Let's start with a minibinder of 79 residues and its target, a bacterial SCP2 domain-containing protein.

Here is the target: MSMAETCEESLKEMHKSFKSEIAGNLNATYLFDVSGPGGGKWTLSINDGKCELKEGVQGTSSVTISISSQDWLAIHKGKLNSQMAFMMGKLRVAGDMGLAMKLQSMFPGPA

And here is the starting design: SAEEERLLERLLEELNLEPAENIRRFIRYMRENGDEEERRRGAELVFPVLRRYAEERGSAEALEILEAAERAHRERAAQ

Predicted complex (target, then binder):
Amino acid sequence: MSMAETCEESLKEMHKSFKSEIAGNLNATYLFDVSGPGGGKWTLSINDGKCELKEGVQGTSSVTISISSQDWLAIHKGKLNSQMAFMMGKLRVAGDMGLAMKLQSMFPGPA
Amino acid sequence: SAEEERLLERLLEELNLEPAENIRRFIRYMRENGDEEERRRGAELVFPVLRRYAEERGSAEALEILEAAERAHRERAAQ
Repeated sequence: MSMAETCEESLKEMHKSFKSEIAGNLNATYLFDVSGPGGGKWTLSINDGKCELKEGVQGTSSVTISISSQDWLAIHKGKLNSQMAFMMGKLRVAGDMGLAMKLQSMFPGPA
Repeated sequence: SAEEERLLERLLEELNLEPAENIRRFIRYMRENGDEEERRRGAELVFPVLRRYAEERGSAEALEILEAAERAHRERAAQ
């Protein structure tokens, strides 16, 4: 059960849910570009089974996820499916689609 | 199936959605990279999205194409 009320809290909870066994030897950098109230930019770096989350743009990203803060929180709370959000245009992916899809499996979130 | 895929593309053309390319990217990804279970689950997500758009448009033709695609999907799954 997630009690996150802000995008920052939500991203930190996502970071804690990281499943290193799914990531394996993946090296990828994700930029989360969150619009709207409480939004901002965050960089999630995955290297050799380790995951780091930093505020702001940190170098060059392999994939950029763009979404509103409201939709991001809805996904985190289980109110909106991320793949449906993508198909509806609420979540935009620039870059590697395979890496974007793998993100969900590496970060299944709170139950 | 090739028939299901052809019908889905025709449906996307009929609807001319702003996010149509995202839907195409999702379908292509699942076809090329998903195992059979993942492709089945992907279809279960795709059909409700397209139905919502077809209903919002009030397009009887889009609904007919959608229903044909759903039927083709069910027939493949039964094999």

Every structure and binding effect we discuss is a computed prediction rather than a measurement, and could be mistaken.

The binder sits on a methionine-rich surface. From its helix 2, I23 meets the target's M87, F26 lies against Q83, F86 and M87, and Y29 reaches M97, G98 and M101. The binder's N22 and R25 both touch the target's F86 and hydrogen-bond to the target backbone, N22 at F86 and R25 at V93 and G95. From helix 3, L45, V46 and V49 together cover the target's Q83, M84 and M87, while P19, in a binder loop, rests on M88. Each trial mutates the best binder so far, our working design, and is compared with it.

## Trial 1: N16G, R52E

We begin with the binder's loop residue N16, which has no lasting target contact, and R52 in helix 3, which grazes the target's M88. The variant is predicted to be affinity-neutral. Neither new residue holds a contact, so the arginine's touch probably matters little here. We keep the starting design.

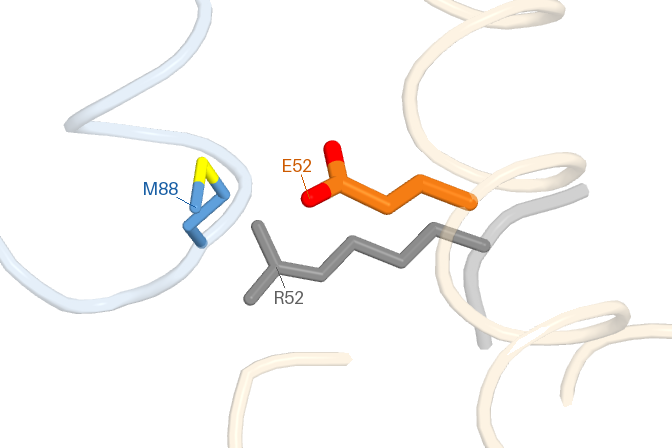
R52E near the target's M88, with the old side chain gray, the new one orange and target residues blue. Here and below, any dashes link polar atoms that lie close in one sampled model; the text counts only contacts that most of the models share.

## Trial 2: P19D, N22L, F26E, L45Y

These binder positions span the target's surface from Q83 to M88, and include N22's backbone hydrogen bond. Predicted binding deteriorates sharply. The variant has no reliable placement on the target. A carboxylate at 26 seems ill-suited to such greasy surroundings, but any of the mutations could contribute.

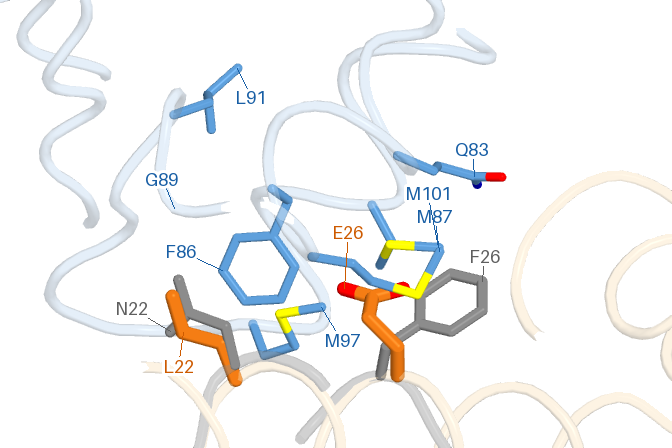
F26E and N22L, laid onto the earlier pose, around the target's F86 and M87.

## Trial 3: P19A, F26A

Now alanine replaces both P19, on the target's M88, and F26, on its Q83, F86 and M87. The modelled interaction is severely undermined. Again no dependable pose emerges. No charge is added this time, so lost nonpolar bulk is a plausible cause, though the loop also loses proline's rigidity.

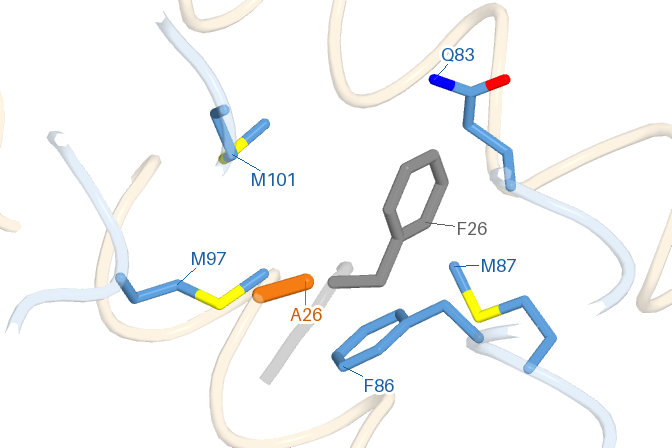
F26A among the target's Q83, F86, M87, M97 and M101.

## Trial 4: R40A, P48E

Both residues belong to the binder's helix 3, and neither steadily touches the target. The pair is predicted to be highly beneficial for binding. E48 now lies against the target's M84, while A40 stays clear and the binder's R25 loses its hydrogen bond to the target's G95. Glutamate's methylenes can meet a methionine, and removing proline restores a backbone NH that may steady the helix. We cannot separate the two mutations, and both enter the working design.

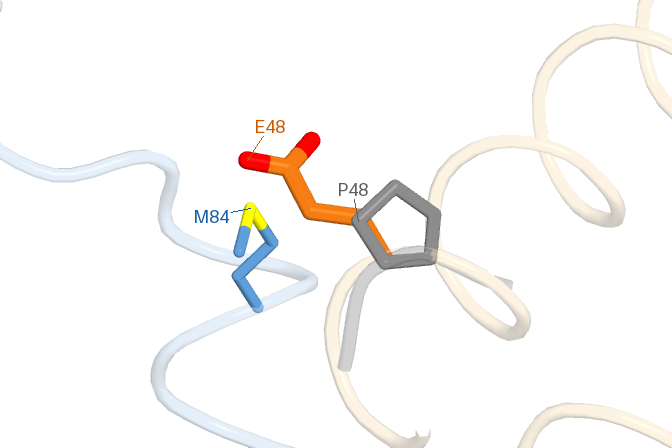
P48E beside the target's M84.

## Trial 5: N22Y, L45Y

The binder's N22 touches the target's F86 and M87 and bonds to the F86 backbone, while L45 covers Q83 and M84. The computed verdict is strongly destabilizing for binding. Y22 adds the target's G89 but loses the hydrogen bond. Y45 adds contact and a hydrogen bond with the target's N81, and the binder's R52 settles onto M84. These gains apparently cannot offset the lost bond or the crowding from two large rings.

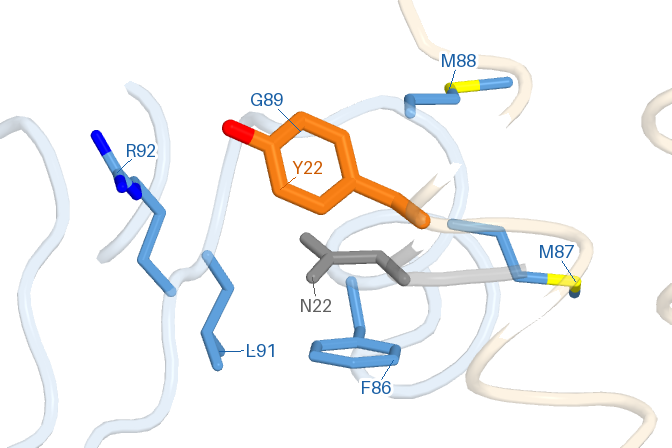
N22Y near the target's F86, M87, M88 and G89.

## Trial 6: V49P, R52I

In the working design, V49 nestles against the target's M84, M87 and M88, and R52 skims M84. We get a large predicted reduction in affinity. P49 loses M88, and I52 makes no lasting contact. Elsewhere, the binder's P19 gains the target's M87, but R25 loses F86, and F26 loses Q83 and F86. Proline may distort helix 3 enough to shift the whole binder.

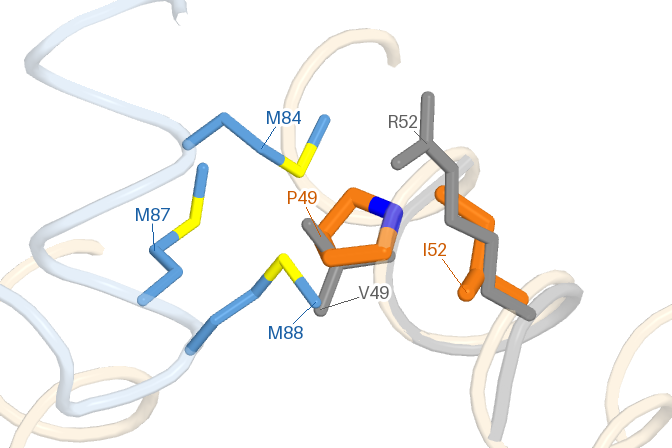
V49P and R52I facing the target's M84, M87 and M88.

## Trial 7: N22S, F26K, Y29E, E48W

Here we change the binder's hydrogen-bonding N22, both aromatic contacts in helix 2, and E48, which lies on the target's M84. Binding is expected to deteriorate greatly. No trustworthy pose is found. Charges where rings used to cover the target's F86, M87, M97 and M101 are a likely problem, although no mutation is tested alone.

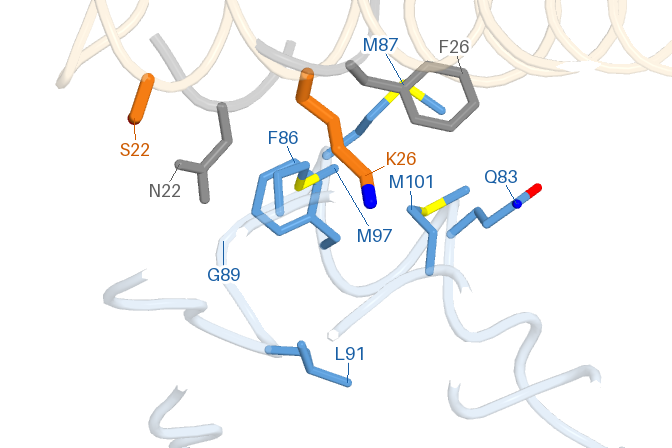
F26K and N22S, laid onto the earlier pose, near the target's Q83, F86 and M87.

## Trial 8: E48I, Y53R

On the binder's helix 3, E48 contacts the target's M84 and Y53 contacts M88. With these mutations, the predicted interaction is undermined. I48 only brushes M84, and R53 has no steady partner. Isoleucine is more hydrophobic than glutamate but shorter, so reach may matter, and arginine may cover a methionine less well than a ring does.

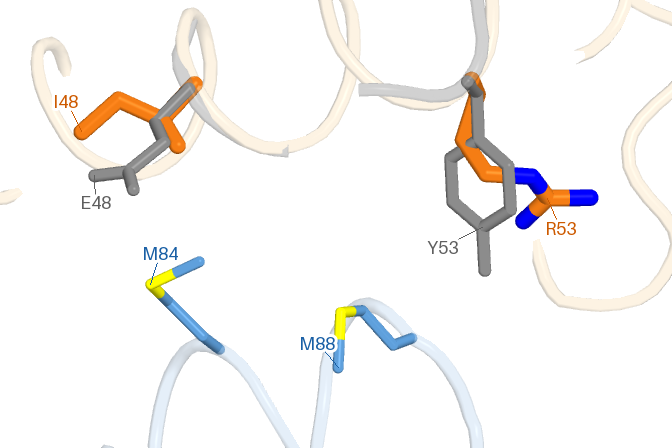
E48I and Y53R with the target's M84 and M88.

## Trial 9: N22Y, R52S

We return to the binder's N22, bonded to the target's F86 backbone, and pair it with R52, at the edge of M84. This is predicted to be very detrimental to binding. Y22 meets the target's M87, G89 and R92 but leaves F86 entirely. S52 holds no contact, and the binder's V49 loses M87. Both N22Y variants give up the backbone bond, which suggests that asparagine's compact amide matters.

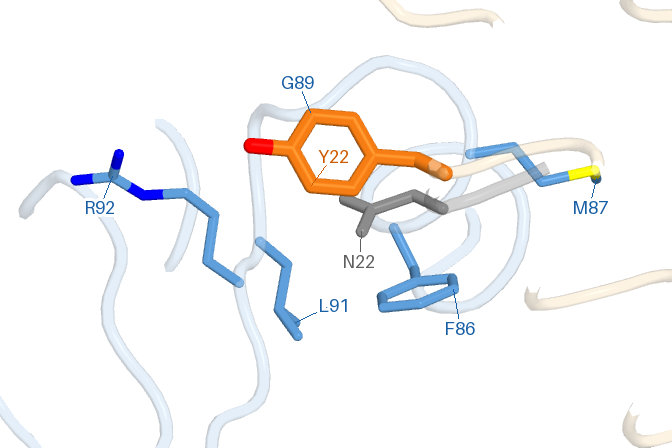
N22Y near the target's F86, M87, G89, L91 and R92.

## Trial 10: P19Y, F26T, L45F, R52K

The binder's P19 rests on the target's M88, F26 and L45 share the stretch from Q83 to M87, and R52 skirts M84. The prediction comes back as heavily destabilizing for binding. The complex cannot be modelled with any assurance. Threonine probably cannot fill phenylalanine's space, and the new rings may crowd their neighbors.

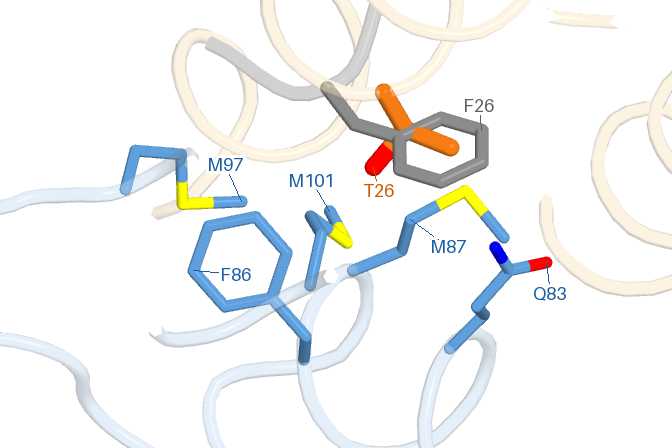
F26T opposite the target's Q83, F86, M87, M97 and M101.

## Trial 11: A2S, R52E

The binder's A2, in helix 1, has no steady target contact, and R52 only grazes the target's M84. This variant is predicted to enhance affinity. S2 stays off the target, and E52 lightly touches M84 and M88, so the contacts explain little. Remember that R52E made no clear difference in trial 1, with another partner mutation and background. We carry both mutations forward.

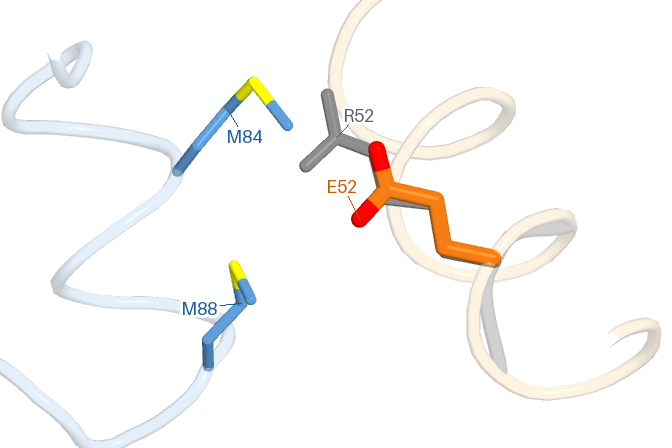
R52E beside the target's M84 and M88.

## Trial 12: R41E, A77V

Neither R41, in the binder's helix 3, nor A77, in helix 4, holds a target contact. Predicted binding remains comparable. The replacements stay off the target too, which probably explains why even a charge reversal passes unnoticed. The working design is unchanged.

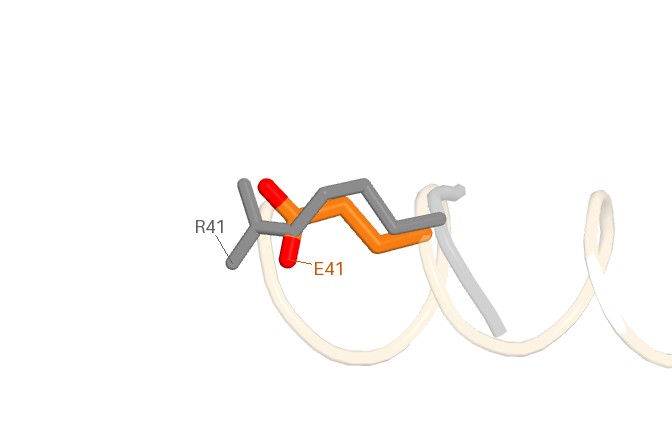
R41E, with no target residue close enough to be drawn.

## Trial 13: P19Y, N22I, I23L, L45W

The binder's P19, N22 and I23 meet the target's M88, F86 and M87 respectively, and L45 now touches N81, Q83 and M84. The computed interaction is badly undermined. No credible pose remains. Isoleucine's side chain cannot form asparagine's hydrogen bond, and the larger rings may not fit, so a greasy surface seems to need more than greasy partners.

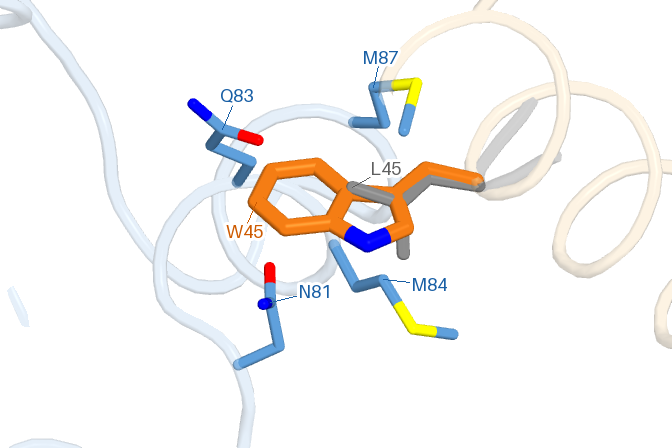
L45W, laid onto the earlier pose, by the target's N81, Q83, M84 and M87.

## Trial 14: N16G, Y53F

The binder's N16 is still off the target, and Y53 now makes only glancing contact with the target's M88. The pair is predicted to be neutral for binding. G16 touches nothing steadily, while F53 rests more fully on M88. Taken with trial 8, this suggests the ring is useful and its hydroxyl dispensable. We keep the working design.

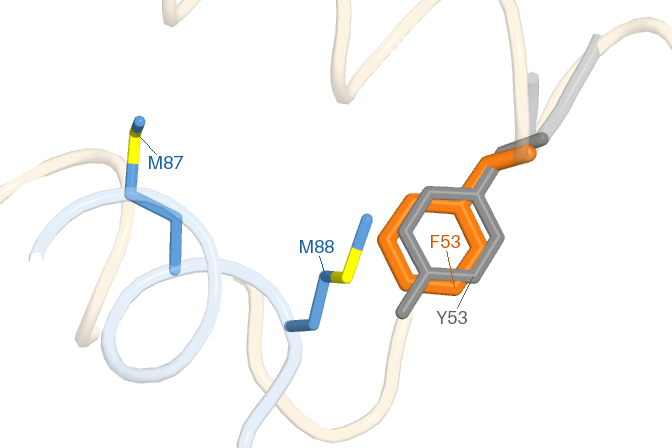
Y53F near the target's M87 and M88.

## Trial 15: L12I, D35T, V46R, A77V

Of these binder residues, only V46 steadily contacts the target, at M87. The others lie in helix 1, a loop and helix 4. The computed verdict is stabilizing for binding. R46 keeps the M87 contact, perhaps through its nonpolar stem, and the rest remain off the target. The contacts do not explain the gain or tell us which mutation earns it. All four join the working design.

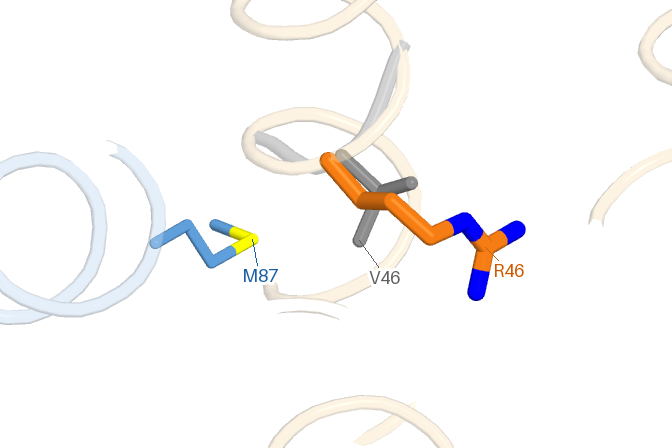
V46R against the target's M87.

## Trial 16: I23Y, V49Y

Both binder residues touch the target's M87, and V49 also meets M84 and M88. The variant is predicted to reduce affinity steeply. Y49 keeps those methionines and adds a hydrogen bond to the M87 backbone, but Y23 only skims M87, and the binder's R46 loses it. The rings may be too bulky to share the space around that methionine.

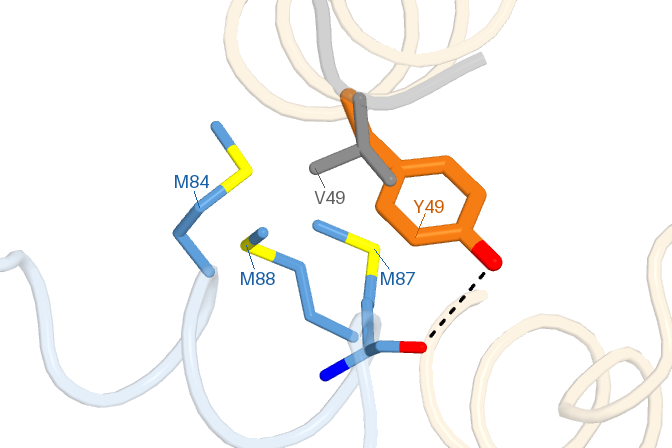
V49Y among the target's M84, M87 and M88.

## Trial 17: Y29W, E52Q

The binder's Y29 covers the target's M97, G98 and M101, and E52 brushes M84. Binding is expected to stay about the same. W29 covers the same patch, and Q52 lightly touches M84 and M88. It seems either ring serves at 29, and a negative charge at 52 is not essential. Neither mutation is kept.

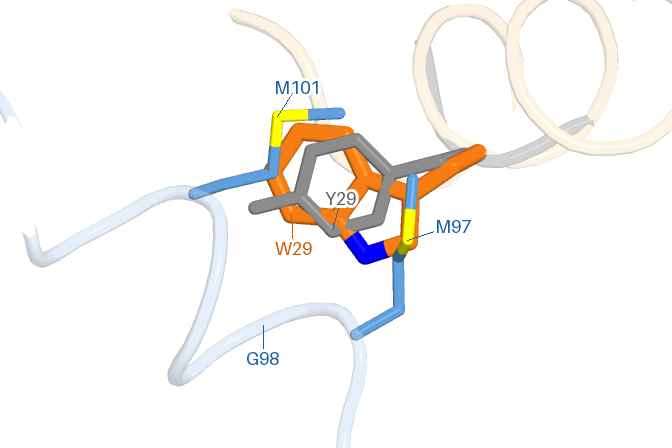
Y29W over the target's M97, G98 and M101.

## What this target wants

Our best design comes from trial 15 and carries A2S, L12I, D35T, R40A, V46R, P48E, R52E and A77V. Its interface is modelled with confidence, and its predicted binding is far better than at the start.

Here is its sequence: SSEEERLLERLIEELNLEPAENIRRFIRYMRENGTEEERARGAELRFEVLREYAEERGSAEALEILEAAERAHRERVAQ

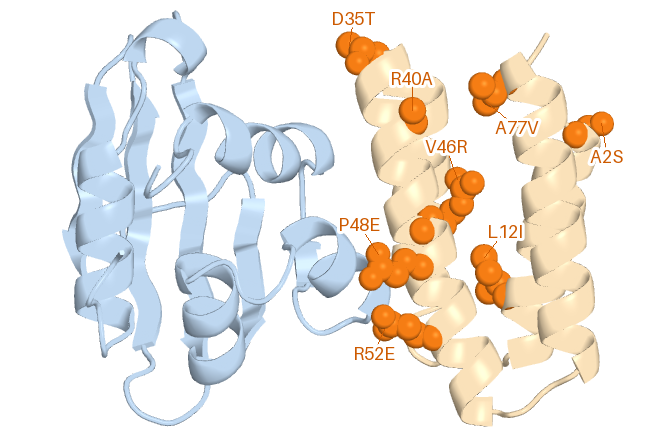
The final complex, with the target pale blue, the binder pale orange and side chains that differ from the start as orange spheres.

Mutations always came in groups, so take these preferences as inferences. The predictions favor keeping the binder's central contacts: F26 against the target's Q83, F86 and M87, compact aliphatic side chains at I23, L45 and V49 around M84 and M87, and P19 on M88. They also favor N22's amide bonded to the target's F86 backbone. R25, which bonds to the target's V93 backbone, was never varied.

Toward the edges, the predictions favor an aromatic ring at binder position 29, over the target's M97 and M101, and another at 53, by M88. Long charged side chains can fit here too, with E48 on the target's M84 and R46 on M87.

What should we avoid? The predictions count against small or charged residues at binder position 26, proline at 49 and probably 48, and bulky rings at 19, 22, 23, 45 or 49, even where those rings add contacts or hydrogen bonds. They favor leaving that close-fitting center intact and making changes around it.